The target is a HIRAN domain-containing protein from Acidithiobacillaceae.

Target sequence: MRRISNLAFNQEFPEASGLSGIPADNQVRISRDTGNPYDRDAVGIWLGGHPKTPIGWLYRKDGNRDAVLQKLDAGGEITGHIEQRSRRKGEKPRKVVVFWL

Starting minibinder sequence: MKVYYDEDLNSYIFADEDGNLVIVEFNADPEEIKKLVEILVEAGLSLKEAFDIFEEYEDEFDIADIYEGKYDPETGTITPYYEENQ

In silico complex, binder last:
């Protein structure tokens, strides 16, 4: 089933993939960020060219977080892509991750 | 105001007479809110009013996203405003 979540951008992400737009290769894998010292259940979002540093995370209160963790813990793989969206005409765009469970 | 359900987007799509749209996209089957949608349409709410209601109850209804768009009668397609000037 198709899901959409807001991307909590990682400010430590390398500048080559920047904040100003969508990376040229916008395909992502979604998995646990098991090394995260701040959140034992952090869900990371990983671009293919950057296996060591996630581009961002699901927000802790994201409505998809529990369903994502359940699929990952069952051994499932989750892939998707990043988009820029705004809600209202003229509103500043935000990054979202579109994925399938 | 009219409403349509789009299965591919898992969305209720609200339209006015000028082809302006509000798209309410869900993470799960929105069957539980079908009656609410019917009530809002019959009450004659504006697109702005519908947007504001669904935005207020976004977490309760497991809404994935809400956004504005336009219907293009030449192509028969929906264009979210966030796709303009991308």
């Amino acid at each position: 089933m198709r899901r959409i979540s807001n991307l909590a951008f990682n400010q430590e992400f390398p500048e080559a993939s920047g904040l100003s737009g969508i990376p040229a290769d916008n395909q992502v894998r979604i998995s646990r960020d098991t090394g995260n010292p701040y959140d034992r259940d952090a869900v990371g979002i990983w671009l293919g060219g950057h296996p060591k540093t996630p581009i961002g995370w699901l927000y802790r209160k994201d409505g998809n977080r529990d369903a994502v963790l359940q699929k990952l813990d069952a051994g499932g793989e989750i892939t998707g892509h990043i988009e820029q969206r705004s809600r209202r005409k003229g509103e500043k765009p935000r990054k979202v991750v579109v994925f399938w469970l | 105001m009219k409403v349509y359900y789009d299965e591919d987007l898992n969305s209720y799509i609200f339209a006015d007479e000028d082809g302006n749209l509000v798209i309410v996209e869900f993470n799960a089957d929105p069957e539980e809110i079908k009656k609410l949608v019917e009530i809002l349409v019959e009450a004659g709410l504006s697109l702005k009013e519908a947007f504001d209601i669904f935005e207020e109850y976004e977490d309760e209804f497991d809404i994935a996203d809400i956004y504005e768009g336009k219907y293009d009668p030449e192509t028969g397609t929906i264009t979210p405003y966030y796709e303009e000037n991308q």

All structures and binding changes described here are computed predictions, not laboratory measurements.

## D65S

What happens when D65, on the binder's fourth strand, becomes serine?

The D65S mutant is predicted to bind far worse than the starting design, which remains the incumbent. D65 forms salt bridges with the target's R85, R87 and R94, whereas the mutant cannot be placed on the target with confidence. A short, neutral hydroxyl is probably a poor substitute for a carboxylate among these arginines.

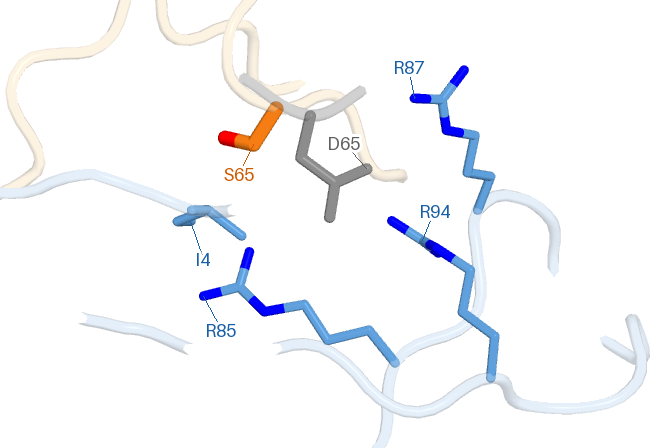
D65S is overlaid on the earlier pose, with the old side chain in gray, the new one in orange, and target residues I4, R85, R87 and R94 in blue. The close-ups each come from a single predicted structure, whose polar contacts are dashed; some don't hold up in repeat predictions, and the text doesn't count them.

## E55D

How does aspartate compare with glutamate at position 55, in the binder's second helix?

The calculation strongly disfavors E55D. In the incumbent, E55 pairs with the target's R87 and R88, but the mutant has no reliable bound arrangement. Aspartate keeps the charge and is one methylene shorter, which suggests that reach and geometry matter here.

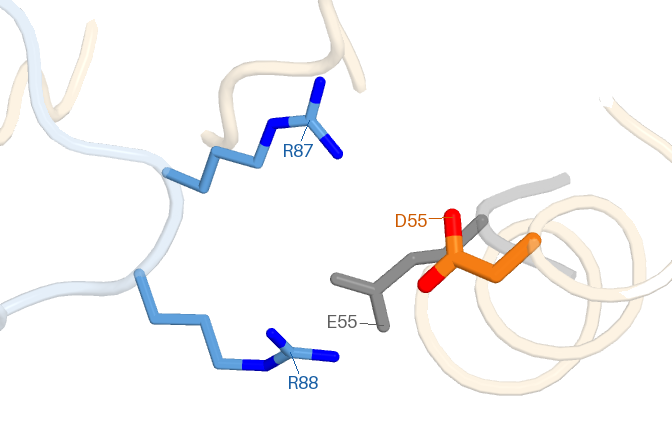
E55D is shown on the earlier pose beside target residues R87 and R88.

## F51L

What does leucine do in place of F51, in the same helix?

F51L is superior by the score and becomes the incumbent. Like phenylalanine, leucine rests against the target's R87 and R88, whose side chains offer nonpolar stretches as well as charged tips. Elsewhere, binder L9 gains a backbone hydrogen bond to target R2, and binder I66 gains both a backbone hydrogen bond and packing with target R87. Binder Y67 loses its contact with that arginine. The smaller side chain may let R87 settle more closely against the binder's fourth strand.

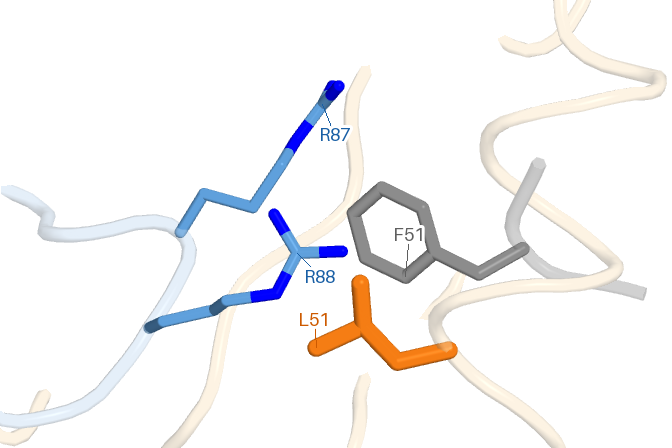
F51L is shown with target residues R87 and R88.

## E58H

How does the binder fare with histidine at position 58, farther along that helix?

E58H is expected to reduce affinity sharply relative to the F51L incumbent and is dropped. E58 makes a salt bridge with the target's R87, while the mutant's placement is uncertain. Histidine is mostly uncharged at neutral pH, so it probably cannot replace that attraction.

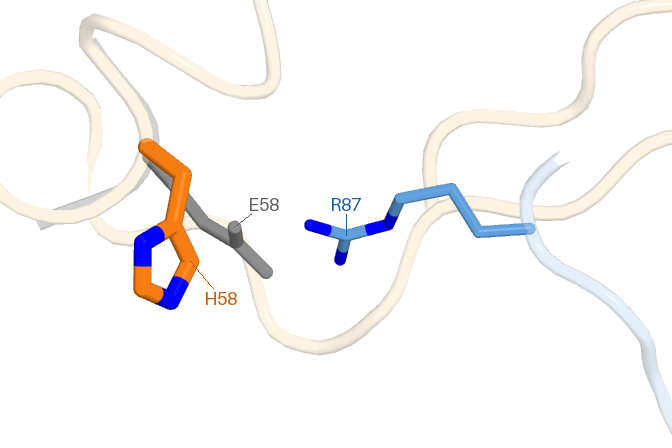
E58H is laid onto the earlier pose next to target residue R87.

## Y67F

What follows from removing the hydroxyl of Y67, on the binder's fourth strand?

Y67F is predicted to be very damaging. The incumbent's tyrosine lies against the target's R85, and no dependable complex emerges with phenylalanine. The ring survives the change and the hydroxyl has no identified hydrogen bond to the target, so the contacts do not explain the loss.

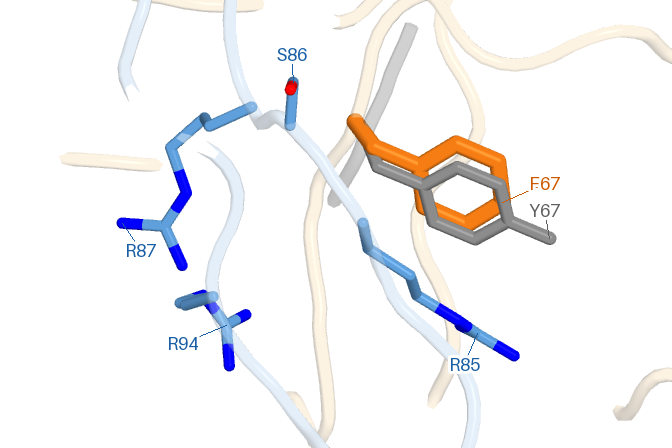
Y67F appears with target residues R85, S86, R87 and R94.

## D65N

What if the binder's D65 becomes its amide counterpart, asparagine?

D65N is far inferior to the incumbent by the score. At this stage D65 forms salt bridges with the target's R85 and R94, and the mutant finds no well-defined position. Asparagine keeps roughly the same size and shape, so this result, together with D65S, points to the negative charge as the important feature.

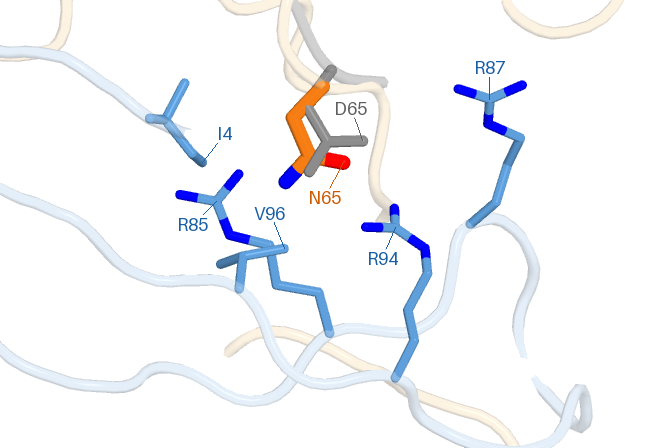
D65N is overlaid on the earlier pose among target residues I4, R85, R87, R94 and V96.

## A28E

What is the effect of glutamate in place of A28, in a binder loop?

A28E is predicted to be tolerated, about level with the incumbent, and is not carried forward. Alanine has no consistent contact with the target. Glutamate adds a salt bridge to target R3, while binder P80 loses its packing against target R85. These effects may cancel, or an ion pair on a loop may barely repay the cost of shedding water and fixing a flexible side chain.

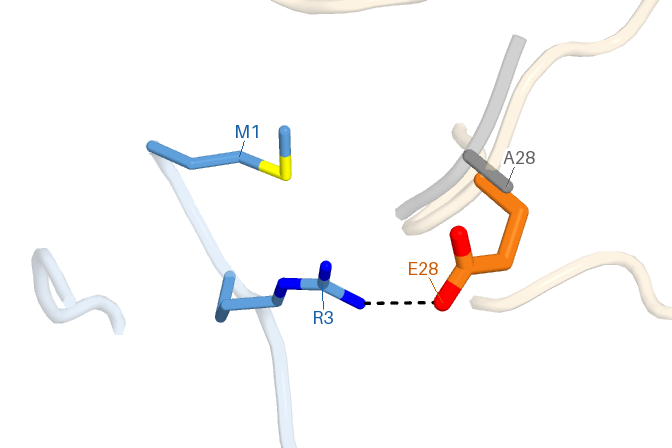
A28E is shown with target residues M1 and R3.

## L51M

How does methionine compare with leucine at binder position 51?

L51M is predicted to bind much worse, so leucine stays. Methionine still touches the target's R87 and R88, and packing appears between binder A64 and target I4 and between binder Y67 and target R87. However, binder E68 loses its backbone hydrogen bond with target S86, and binder P80 and Y82 lose contact with target R85 and P93, respectively. The longer, unbranched side chain may shift the target loop enough to loosen these other contacts.

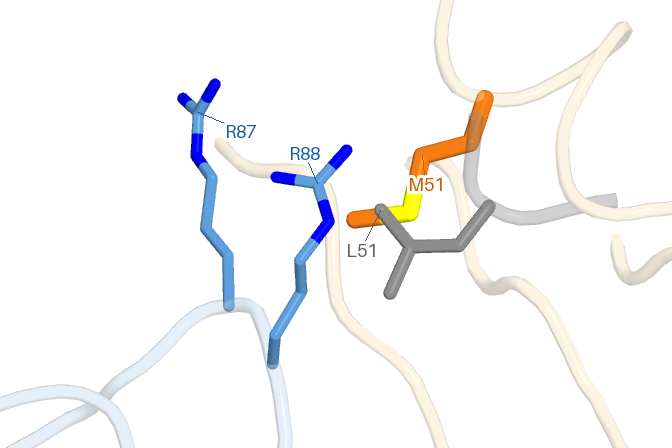
L51M appears beside target residues R87 and R88.

## E68N

What happens with asparagine at position 68, on the binder's fourth strand?

E68N is heavily disfavored by the calculation, and its bound position is unresolved. E68 pairs backbone to backbone with the target's S86 and R87, leans on R88 and hydrogen bonds to the backbone of K89. Asparagine could in principle keep the backbone pairing, so the loss probably comes from its shorter, neutral side chain.

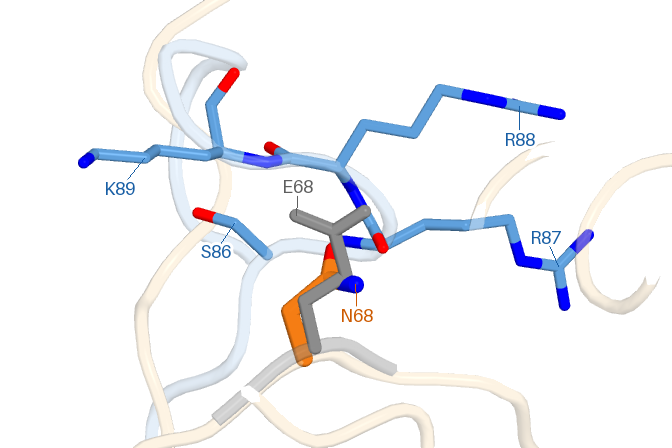
E68N is placed on the earlier pose with target residues S86, R87, R88 and K89.

## E68A

And what about alanine at the same binder position?

E68A is expected to reduce affinity greatly, and the incumbent keeps glutamate. No convincing complex is modelled. A methyl group has no polar end and little surface to offer the target's R88, which supports the idea that the side chain helps hold the backbone pairing in place.

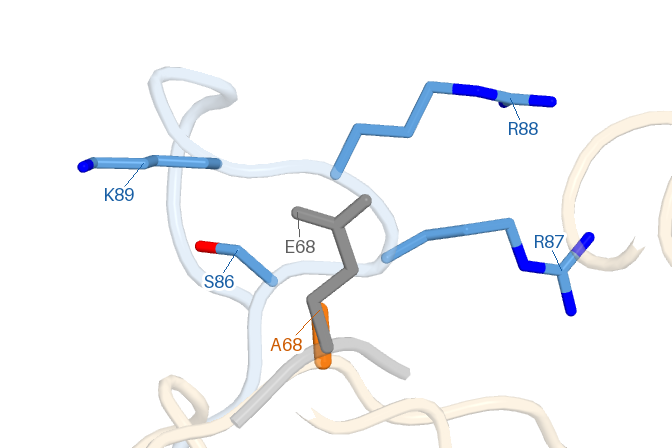
E68A is shown on the earlier pose with target residues S86, R87, R88 and K89.

## I66V

What comes of exchanging I66 for valine on the same binder strand?

I66V is far inferior by the score. The backbone of I66 hydrogen bonds to the target's R87 and R94, and the residue also packs against R87. The mutant's contacts cannot be assigned reliably. Valine suits a strand but is one carbon smaller, so that extra bulk may support either R87 or the binder's own fold.

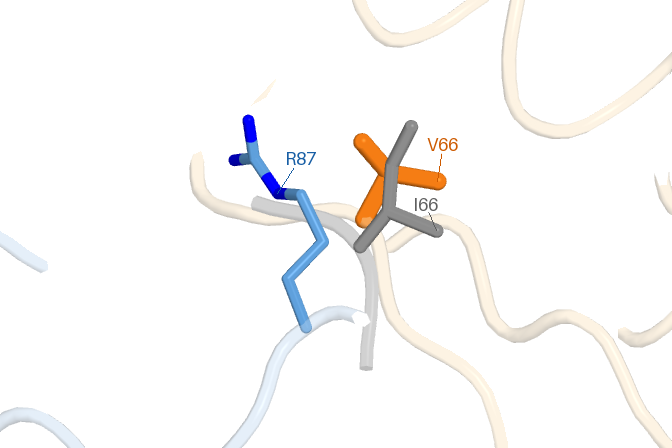
I66V is shown with target residue R87.

## Y82N

How does the design respond when Y82, in a loop near the binder's C terminus, becomes asparagine?

Y82N is predicted to bind better, making F51L/Y82N the incumbent. Tyrosine contacts the target's Q84 and P93, and asparagine keeps only Q84. Binder E83 now packs against target P93, while binder Q86 rests on target G90 and hydrogen bonds to its backbone. Removing the bulky ring may free the binder's tail to lie along the target loop.

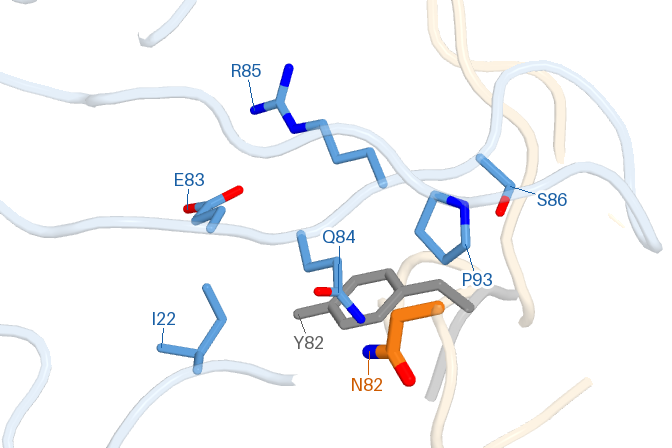
Y82N appears with target residues I22, E83, Q84, R85, S86 and P93.

## D52G

What does glycine do at position 52, in the binder's second helix?

D52G is predicted to be severely damaging compared with the F51L/Y82N incumbent. The change removes the carboxylate that pairs with the target's R88 and leaves the binding geometry uncertain. Glycine also tends to destabilize helices, so both lost charge and added flexibility may contribute.

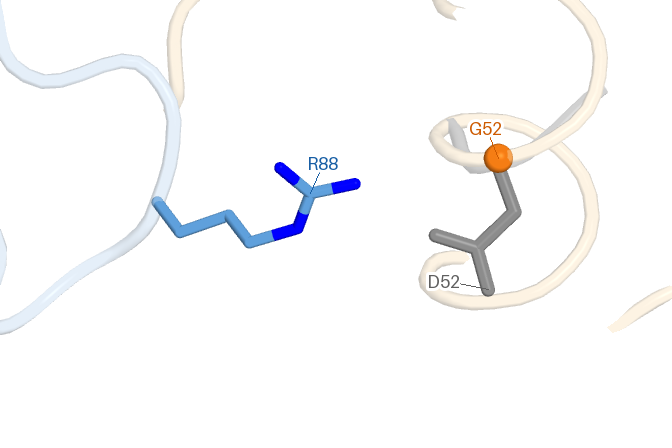
D52G is overlaid on the earlier pose beside target residue R88.

## E68K

What if lysine takes the place of the binder's E68?

The calculation strongly disfavors E68K. Glutamate lies along the target's S86 to K89 stretch, whereas the lysine mutant has no trustworthy placement. Repulsion from target R87, R88 and K89 is plausible. Yet neutral asparagine and alanine also fare badly, so losing glutamate may be explanation enough.

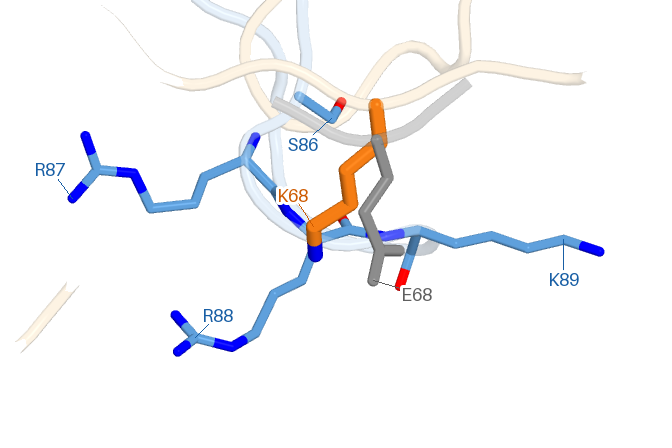
E68K is laid onto the earlier pose with target residues S86, R87, R88 and K89.

## E25Y

How does tyrosine fare at position 25, on the binder's third strand?

E25Y is predicted to bind far worse and is set aside. E25 forms salt bridges with the target's R2 and R85 and packs against I4, linking the target's N-terminal strand to its arginine-rich segment. The mutant yields no clear binding mode. An aromatic ring can stack on arginine, but here it probably cannot replace the charge or fit the same space.

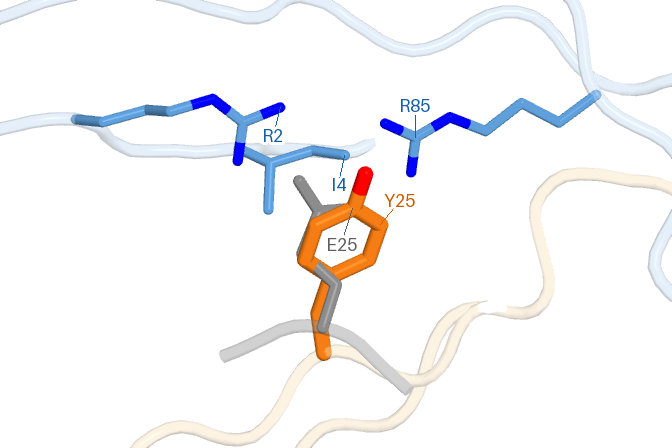
E25Y is shown on the earlier pose with target residues R2, I4 and R85.

## A64I

What happens when A64, on the binder's fourth strand, grows to isoleucine?

A64I is much inferior to the incumbent by the score. Alanine only grazes the target's I4. A larger nonpolar group could in principle extend that contact, but the mutant cannot be positioned with confidence. There may be too little room for a branched side chain, though the contacts alone do not establish this.

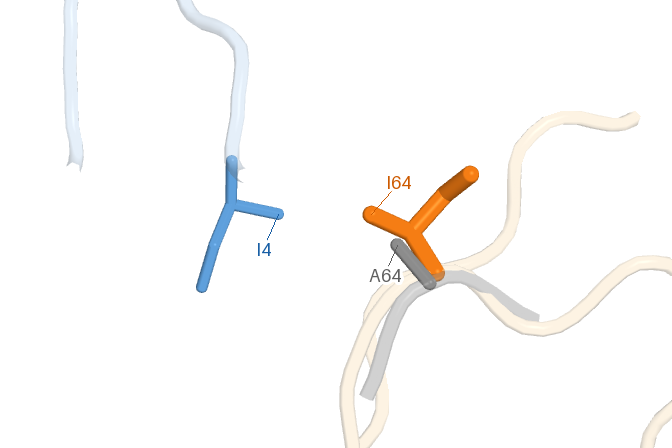
A64I is placed on the earlier pose next to target residue I4.

## L51Q

How does glutamine compare with the binder's L51?

L51Q is expected to reduce affinity substantially, and the incumbent stands. Leucine nestles against the target's R87 and R88, while glutamine gives no reliable complex. Polarity may contribute, but nonpolar methionine and phenylalanine also trail leucine, suggesting that its compact, branched shape matters.

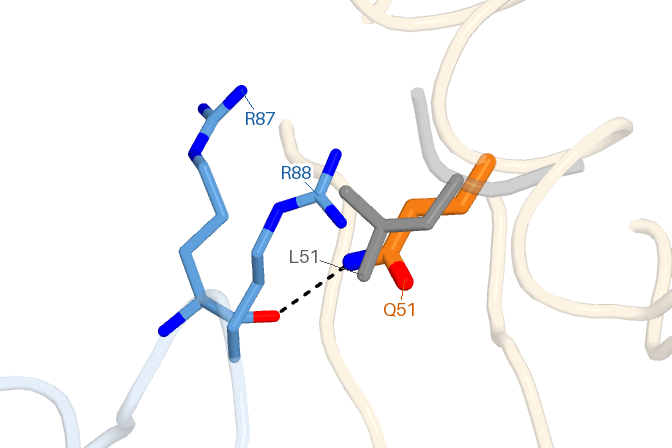
L51Q appears with target residues R87 and R88.

## The resulting design

The best design overall is F51L/Y82N, which is predicted to bind far better than the starting minibinder and has a confidently modelled interface.

Final sequence: MKVYYDEDLNSYIFADEDGNLVIVEFNADPEEIKKLVEILVEAGLSLKEALDIFEEYEDEFDIADIYEGKYDPETGTITPYNEENQ

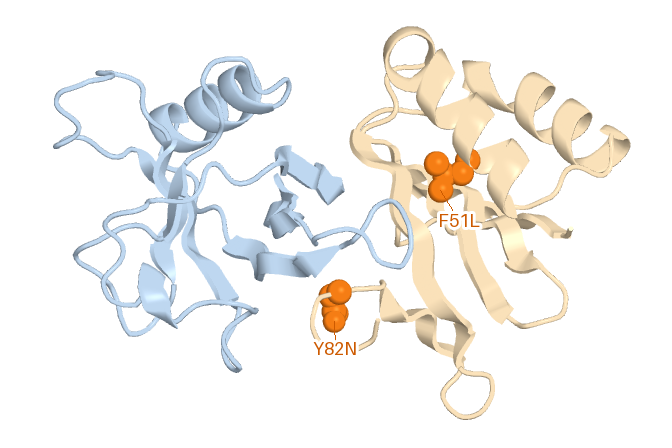
The whole final complex is shown with the target in pale blue, the binder in pale orange and the side chains changed by F51L/Y82N as orange spheres.

## What does this target want from a binder?

The predictions favor an acidic surface matched to the target's arginines. Binder E25 meets target R2 and R85, binder D52, E55 and E58 engage target R87 and R88 between them, and binder D65 sits among target R85, R87 and R94. Position 65 appears to need the charge itself, and position 55 the reach of glutamate. An extra acid at position 28 brings no predicted gain.

The calculations also favor keeping the binder's fourth strand intact, with a small A64, isoleucine at 66, tyrosine at 67 and glutamate at 68, where the backbone pairs with the target's S86 and R87. Leucine is the preferred residue among those tried at binder position 51, and asparagine is preferred to tyrosine at 82. Both of these changes replace a ring with a smaller side chain and come with new contacts elsewhere in the binder.

The predictions argue against removing or reversing the interface charges, shortening E55, enlarging A64, or putting methionine or glutamine at 51. Even changes as conservative as I66V and Y67F are predicted to be very damaging against this target.